# Reading a minibinder's interface with YigI, one mutation at a time

The target was the medium/long-chain acyl-CoA thioesterase YigI from Betaproteobacteria, or possibly one domain of it.

Target sequence: MSQTYFGIEIPFIEKMAMDVEKISEDLVHVHLDLQPWQCNSFGVAHGGVMMTLLDFAMAMAAKVKHGHLGGAMTIDMSTSFIKGGKGKMVVHGTVLKAGKSIQFCEASAYDASGDLLAKSMGTFKLVEFR

Starting minibinder, 73 residues: LSREEKEALIREYLRRAREVGRKLGDRDDEEFDDVMEKFFDAIIAFREFGDEEELLSAIEDFIEYLKEFARSQ

Predicted complex (target, then binder):
Amino acid sequence: MSQTYFGIEIPFIEKMAMDVEKISEDLVHVHLDLQPWQCNSFGVAHGGVMMTLLDFAMAMAAKVKHGHLGGAMTIDMSTSFIKGGKGKMVVHGTVLKAGKSIQFCEASAYDASGDLLAKSMGTFKLVEFR
Amino acid sequence: LSREEKEALIREYLRRAREVGRKLGDRDDEEFDDVMEKFFDAIIAFREFGDEEELLSAIEDFIEYLKEFARSQ
């Protein structure tokens, strides 16, 4: 059976080999063990991989906070890249402001040493699958 | 306004929406919620269907909210 992420199938995330775990109603963790094909020419995580991790963490945090069974559509996100990512990474996703369907979220990515790799803010609209 | 100018307004007010959201946190603000629903629905209508009818009205409503929010800080 295909992997699900809080009740939905996301083939892109599955192919990227990202996992999500609910830590609390206010926090999710997304994990990635960085693979060579996910690196840029400098041997660190590609910026697109980092943005995918951050986006996914925020979207999943929004779903968990709201108890939403449908999707979370990204409206915008803003990311600061602080340090190149290597090895195993964890991203913390949280909701700053939970509206009716509009969720304001943050995410922070860390390496295994606990160093901050990137930080993002984003807004998400919770939508139904129909 | 040109399409580019409308997108610039959207980007500016999306940035301001994030700032207000951060400051509000878990505090309830029904007016903010209502204004955000209108604003984000207008953004989607504009980008998906080229329907700009509600975009400026939604931004105007958010501007009025921002004026009140600023006085309460």

The site lay mostly on the target's beta strands. It offered nonpolar side chains, including Ile75, Leu96, Ile102, Phe104 and Met121, alongside the charges of Asp76, Lys97, Glu106 and Lys125. A target loop running from Gly99 to Ser101 completed the surface.

Nothing here was measured: the structures were computed, and every verdict on binding came from a predicted score for the interface. Each variant carried one mutation and was compared with the best design up to that point, called the reference.

## 1. Gly21 to Ala

The first mutation added a methyl group to Gly21, in the binder's first helix. The starting design could not be placed reliably on the target, so the glycine had no contacts to describe.

The variant was a far better predicted binder and became the reference. Ala21 rested against the target's Lys97 and Phe104. Alanine favors a helix much more than glycine does, so it may have steadied the helix while also filling a small gap.

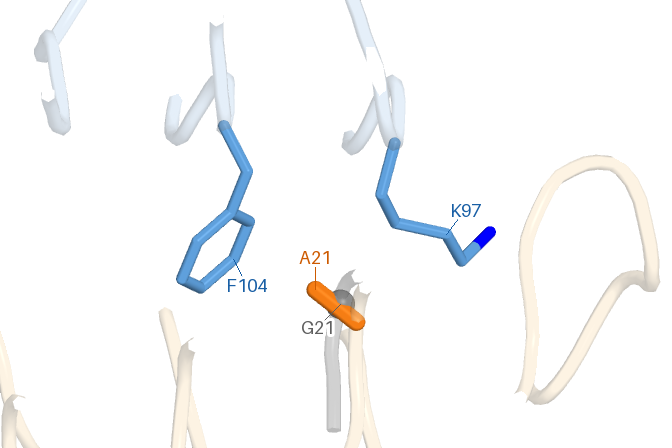
Gly21 to Ala beside target Lys97 and Phe104, with the old side chain in gray, the new one in orange and target residues in blue. These views use one predicted model apiece and draw its polar contacts as dashes; the description keeps to bonds found in a majority of the models.

## 2. Met36 to Ala

Met36, in the binder's second helix, lay against the target's Phe104. This variant shortened it to alanine.

The result was a predicted loss, and methionine stayed. Ala36 only grazed Phe104. Binder Arg27 also lost its backbone hydrogen bond to target Lys97, and binder Glu37 lost its bonds to the target backbone at Ser101 and Ile102. A long nonpolar side chain probably helped seat this part of the helix.

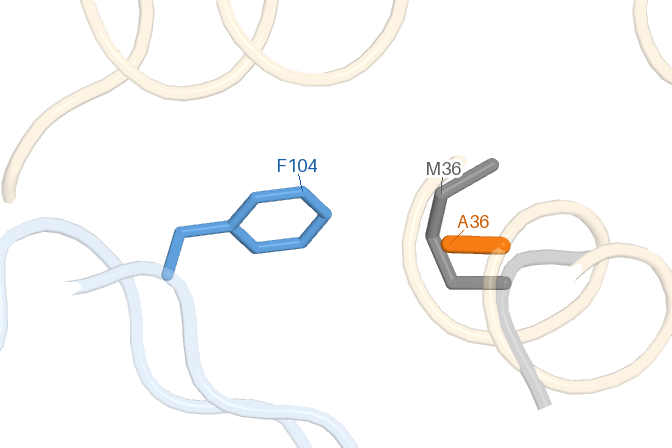
Met36 to Ala, shown with target Phe104.

## 3. Phe32 to Leu

A turn earlier in the same helix, Phe32 contacted the target's Lys97 and Phe104. Leucine kept the position nonpolar but removed the ring.

This variant was far inferior by the score and was dropped. Leu32 made only glancing contact with Lys97. Further along, binder Ile43 and Arg47 reached target Ile75, but binder Phe40 left Phe104 and binder Glu37 lost its bond to the backbone of target Ile102. A branched side chain may have fitted poorly where a flat ring had been.

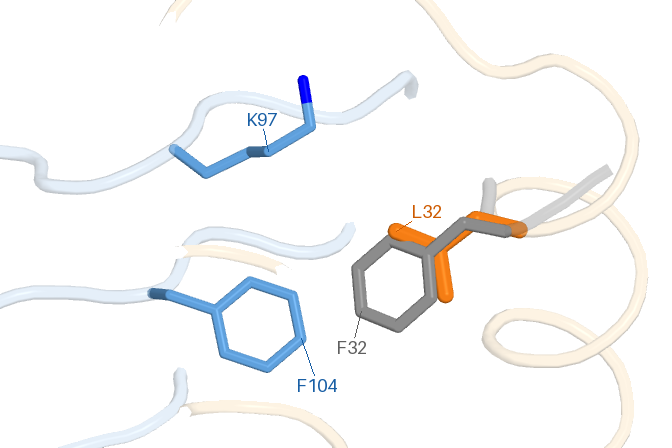
Phe32 to Leu, with target Lys97 and Phe104.

## 4. Arg18 to Trp

Arg18, in the first helix, formed a salt bridge with target Asp76 and leaned on target Phe104 and Met121. Tryptophan exchanged its charge for a broad aromatic surface.

The predicted gain was large, and Trp18 joined Ala21 in the reference. The new side chain spread across the target's Leu96, Phe104, Met121, Gly122 and Thr123. Covering this largely nonpolar patch was apparently worth more than the salt bridge.

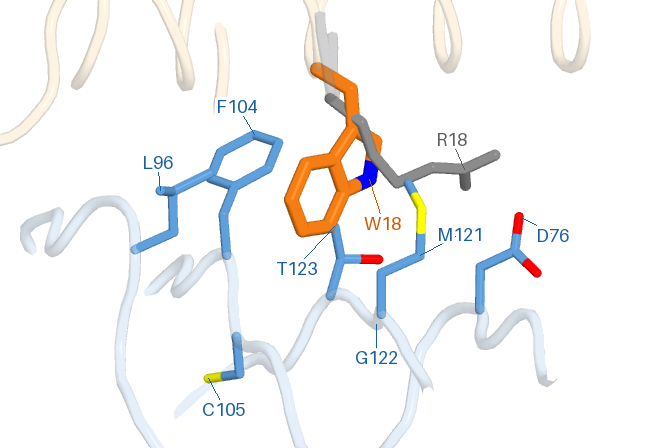
Arg18 to Trp among target residues including Asp76, Leu96, Phe104 and Met121.

## 5. Glu37 to Gln

In the new reference, Glu37 on the second helix brushed the target's Lys100, Ser101, Ile102 and Lys125. Glutamine preserved its shape without the negative charge.

The mutation was expected to reduce affinity and was not kept. Gln37 still skimmed Ser101 and Ile102 but reached neither lysine, although the backbone of binder Gly25 gained a hydrogen bond to target Lys97. The acid may have been attracted to the nearby lysines even without a steady salt bridge.

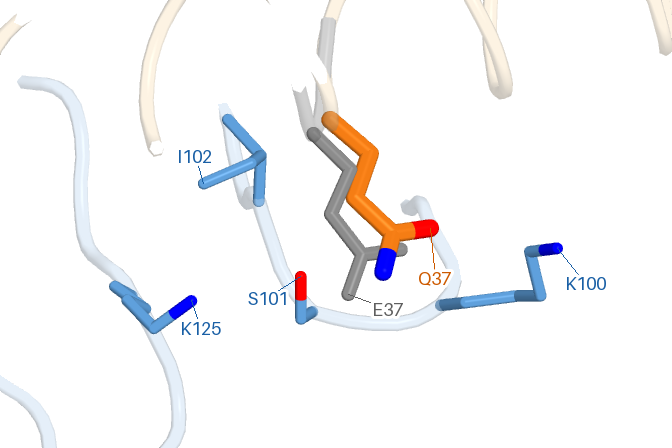
Glu37 to Gln near target Lys100, Ser101, Ile102 and Lys125.

## 6. Glu30 to Lys

Glu30, early in the second helix, had no lasting contact with the target. Lysine reversed its charge.

Predicted binding was essentially unchanged, so the reference stood. Lys30 found no regular partner either, which suggested that the position was too peripheral for its charge to matter much.

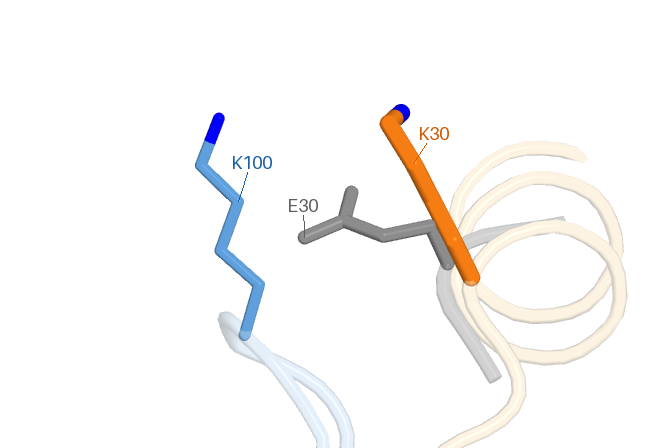
Glu30 to Lys, shown with target Lys100.

## 7. Trp18 to His

Binder Trp18 covered the target's Leu96, Phe104, Met121, Gly122 and Thr123. Here it became histidine, a smaller and more polar ring.

The variant was a far poorer predicted binder, and tryptophan remained. His18 retained Phe104, Met121 and Gly122. New contacts elsewhere, including those from binder Glu37 and Ile44 to target Lys125, did not compensate. A likely cost was placing a polar ring against a greasy surface.

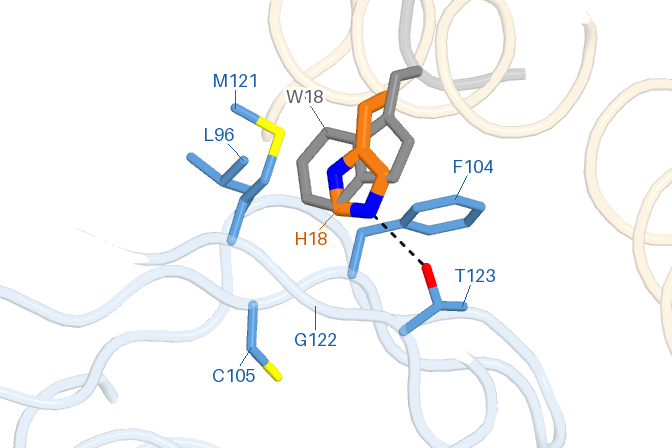
Trp18 to His, with target residues including Leu96, Phe104, Met121 and Thr123.

## 8. Ala21 to Ile

The methyl group of binder Ala21 sat against target Lys97 and Phe104. Isoleucine put a larger, branched hydrocarbon there.

A large predicted loss followed, and the mutation was discarded. Ile21 touched the same target residues, but its neighbors suffered. Binder Arg22 lost its salt bridge to target Glu106, and binder Leu24 and Arg27 let go of Lys97, while binder Asp33 and Glu37 picked up contacts. The extra bulk probably pushed the end of the first helix away from the target.

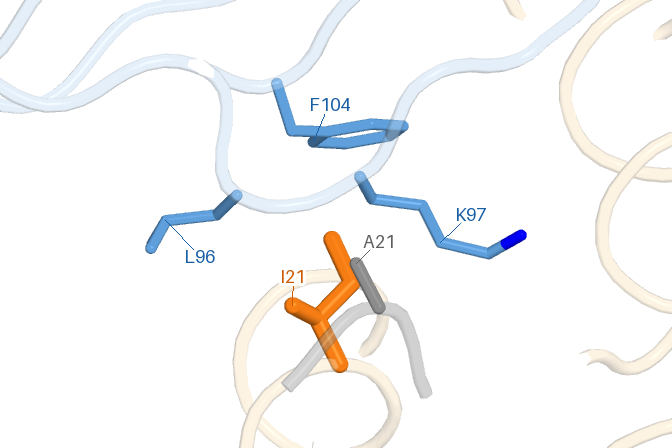
Ala21 to Ile beside target Leu96, Lys97 and Phe104.

## 9. Met36 to Arg

Binder Met36, resting on target Phe104, was changed to arginine, which is also long and flexible but ends in a positive charge.

This was expected to reduce affinity sharply, and the reference kept methionine. The variant had no dependable placement on the target, so no new contacts could be assigned. Plausibly, a charge was hard to bury beside Phe104, particularly with target lysines nearby.

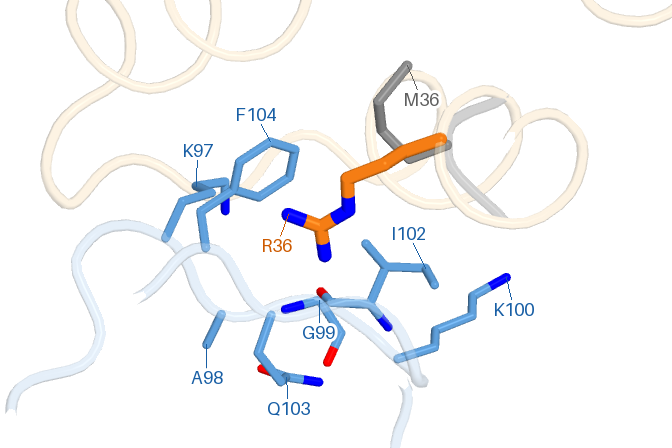
Met36 to Arg, laid onto the earlier design's pose, with target residues including Lys97, Lys100, Ile102 and Phe104.

## 10. Asp33 to Ile

Asp33, in the second helix, made light contact with the target's Ala98 and Gly99. Isoleucine replaced the small acid with a nonpolar group.

By the score the variant was inferior, so it was set aside. Ile33 settled against target Lys97 and Gly99, and binder Gly25, Met36 and Glu37 gained contacts, while binder Phe32 lost touch with Lys97. These contacts did not readily explain the result. An acid may simply have suited the lysine-rich surroundings better.

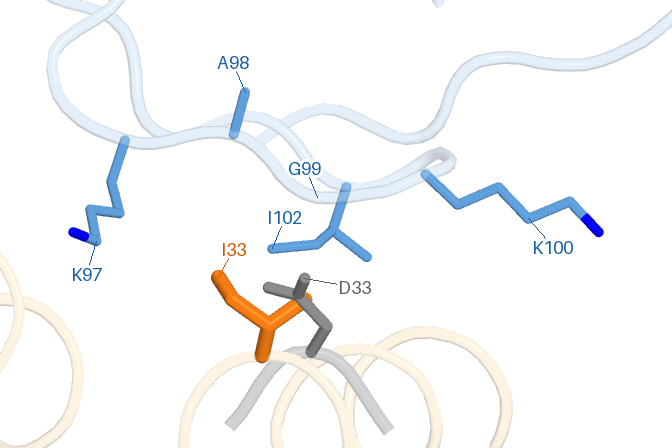
Asp33 to Ile near target Lys97, Ala98, Gly99, Lys100 and Ile102.

## 11. Ala21 to Trp

Binder Ala21, next to target Lys97 and Phe104, was changed to tryptophan, whose ring system can pair with both lysine and phenylalanine.

The outcome was a far poorer predicted binder, leaving alanine in place. No trustworthy bound arrangement emerged. Taken with glycine and isoleucine, this suggested that position 21 had room for a methyl group and little more.

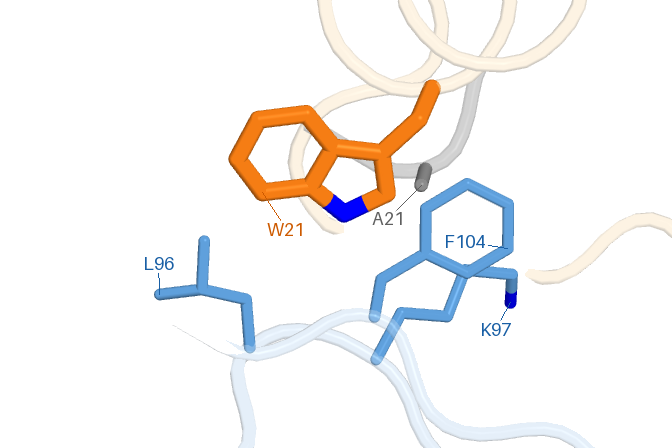
Ala21 to Trp, with target Leu96, Lys97 and Phe104.

## 12. Asp41 to Lys

Asp41, on the second helix, formed a salt bridge with target Lys125. This variant made the position positive.

The predicted loss was large, and aspartate was retained. Lys41 had no persistent target contact, probably because attraction to Lys125 had turned into repulsion. Unlike the reversal at binder position 30, this one broke an established pair.

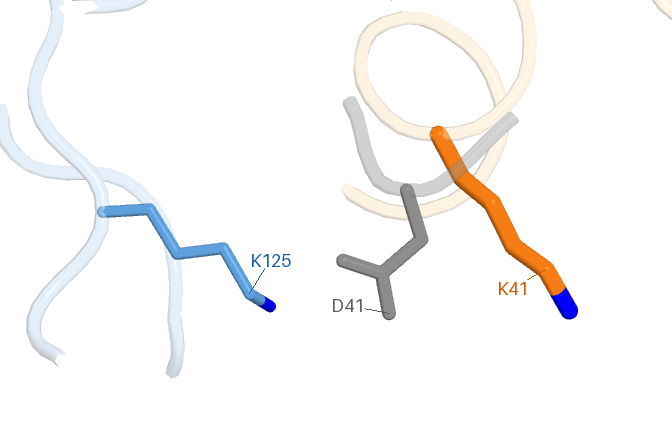
Asp41 to Lys, shown with target Lys125.

## 13. Trp18 to Tyr

Tyrosine, another large aromatic residue, took the place of binder Trp18 over the target's Leu96, Phe104, Met121, Gly122 and Thr123.

It proved far inferior by the score and was not carried forward. Tyr18 contacted only Phe104 and Met121. Being aromatic was evidently not enough: the rigid ring may have fitted the patch badly, or left its hydroxyl without a partner.

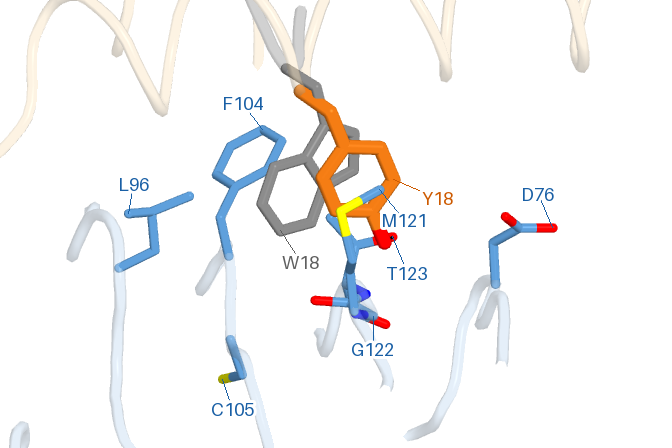
Trp18 to Tyr among target residues including Asp76, Leu96, Phe104 and Met121.

## 14. Trp18 to Met

The same tryptophan, on the same target patch, was next replaced by methionine, which is flexible and has no ring.

The two designs were about level in predicted binding, and Trp18 stayed in the reference. Met18 lay on target Phe104, Met121 and Gly122, while binder Ile44 gained contact with target Lys125. Histidine had touched those same residues and fared much worse, so contacts alone did not explain the difference. The position seemed to need a sizeable hydrophobic side chain that could match the surface.

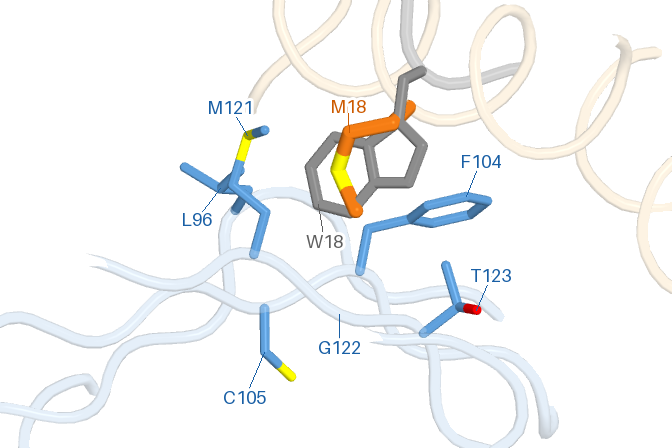
Trp18 to Met, with target residues including Leu96, Phe104, Met121 and Gly122.

## 15. Phe32 to His

Binder Phe32, touching target Lys97 and Phe104, became histidine, a ring with more polar character.

The mutation was expected to leave affinity about where it was, and the reference did not change. His32 kept Lys97 but not Phe104. Binder Asp33, Glu37 and Ile44 gained contacts with target lysines, while binder Arg27 lost its backbone bond to Lys97. Given leucine's result, a flat ring may have mattered more here than hydrophobicity.

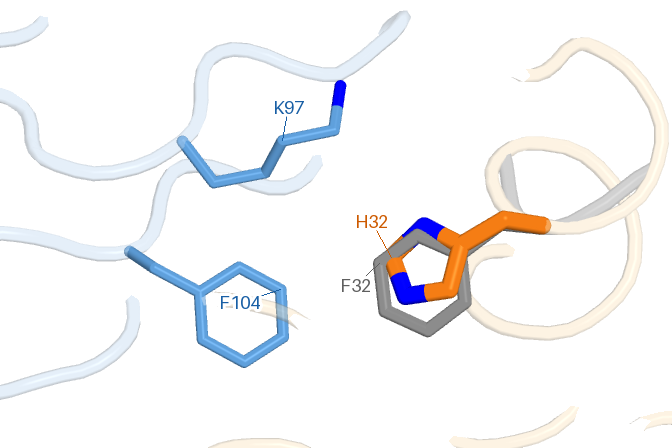
Phe32 to His beside target Lys97 and Phe104.

## 16. Arg22 to Gly

Arg22, late in the first helix, lay along target Leu96 and formed a salt bridge with target Glu106. Glycine removed the side chain entirely.

This gave a poorer predicted binder, so arginine stayed. Gly22 had only faint contact with Leu96, and the salt bridge was gone. Both changes probably contributed, as might glycine's tendency to loosen a helix.

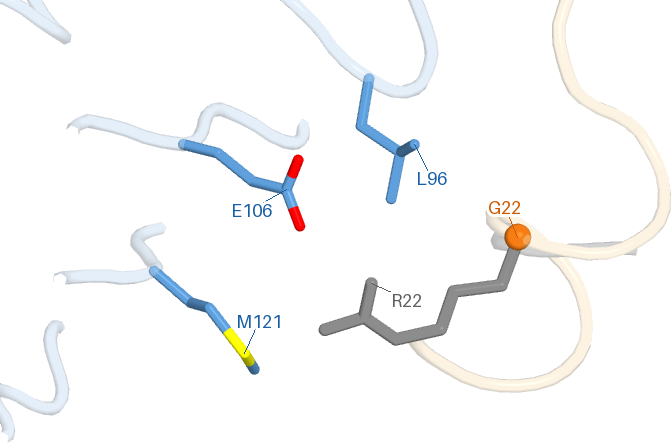
Arg22 to Gly, with target Leu96, Glu106 and Met121.

## 17. Ala17 to Glu

Ala17, in the first helix, was another small residue against target Phe104. Glutamate added length and a negative charge.

The variant was rejected with a large predicted loss. Glu17 still touched Phe104 but came close to the target's Asp76, another acid. Binder Arg15 gained a salt bridge to Asp76 and binder Met36 reached target Ile102, while binder Phe40 came off Phe104. Repulsion between the acids, perhaps with crowding, was the likely cause.

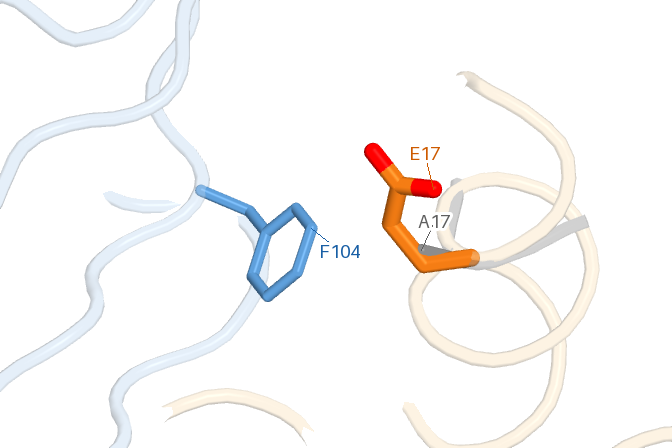
Ala17 to Glu, shown with target Phe104.

## 18. Phe40 to Val

Phe40, on the second helix, contacted the target's Ile75, Ile102, Phe104 and Thr123. Valine kept it nonpolar but made it much smaller.

The mutation was expected to enhance affinity, and the variant became the reference. Val40 sat against target Ile75, Ile102 and Lys125. Binder Trp18 now hydrogen-bonded to Thr123 instead of simply resting on it, and binder Met36 reached Ile102. Target Lys97 gained a bond from the backbone of binder Gly25 and lost contact with binder Phe32. Removing bulk may have let the surrounding residues settle more comfortably.

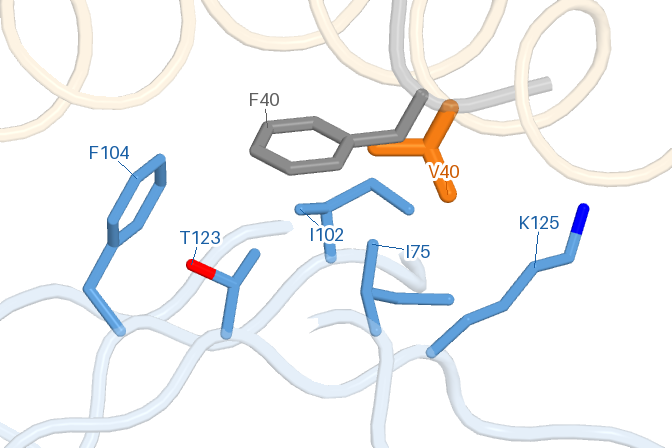
Phe40 to Val among target Ile75, Ile102, Phe104, Thr123 and Lys125.

## 19. Arg47 to Tyr

Arg47, toward the end of the second helix, donated a hydrogen bond to the backbone of target Ile75. It was changed to tyrosine.

There was no clear predicted gain or loss, and arginine was kept. Tyr47 made no sustained contact, and the bond from binder Gly25 to target Lys97 also disappeared. Those hydrogen bonds apparently contributed little, perhaps because water could replace them.

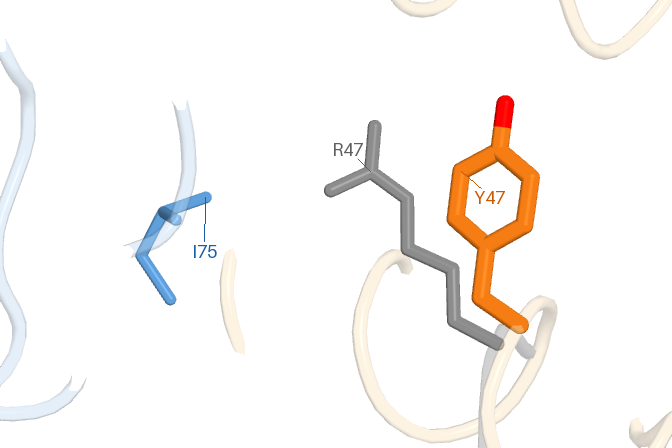
Arg47 to Tyr, shown with target Ile75.

## The best design and what YigI wants

The best design was variant 18, which combined Gly21 to Ala, Arg18 to Trp and Phe40 to Val. It was a far better predicted binder than the start, with a confidently modelled interface.

Final sequence: LSREEKEALIREYLRRAWEVARKLGDRDDEEFDDVMEKFVDAIIAFREFGDEEELLSAIEDFIEYLKEFARSQ

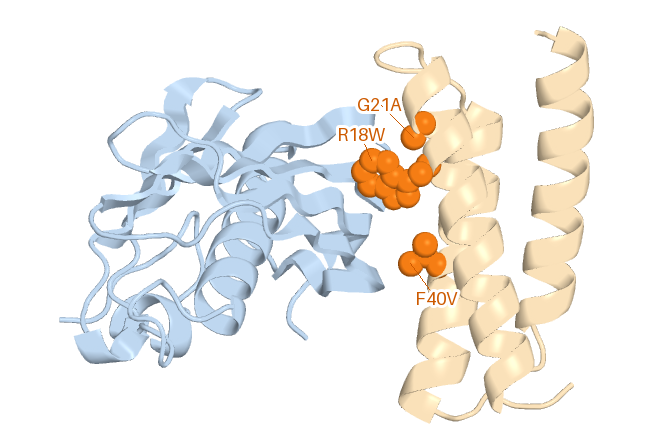
The whole final complex, with the target in pale blue, the binder in pale orange and side chains that differ from the start as orange spheres.

The predictions favored a close nonpolar fit around the target's Phe104, supplied by binder positions 17, 18, 21, 32 and 36. Position 18 did best with tryptophan or methionine, and positions 17 and 21 with alanine. Position 32 accepted a flat ring, either phenylalanine or histidine, while position 36 preferred methionine's uncharged reach. Beside this core, at position 40, compact valine suited target Ile75 and Ile102 better than phenylalanine did.

Around the edge, the predictions favored complementary charge: binder Arg22 opposite target Glu106, binder Asp41 opposite target Lys125, and acids at binder positions 33 and 37 near the target's lysines. Binder positions 30 and 47 tolerated the mutations tried.

The changes to avoid, by these predictions, were glycine or bulk at 21, arginine, histidine or tyrosine at 18, leucine at 32, alanine or arginine at 36, and like charges facing the target's Asp76 or Lys125.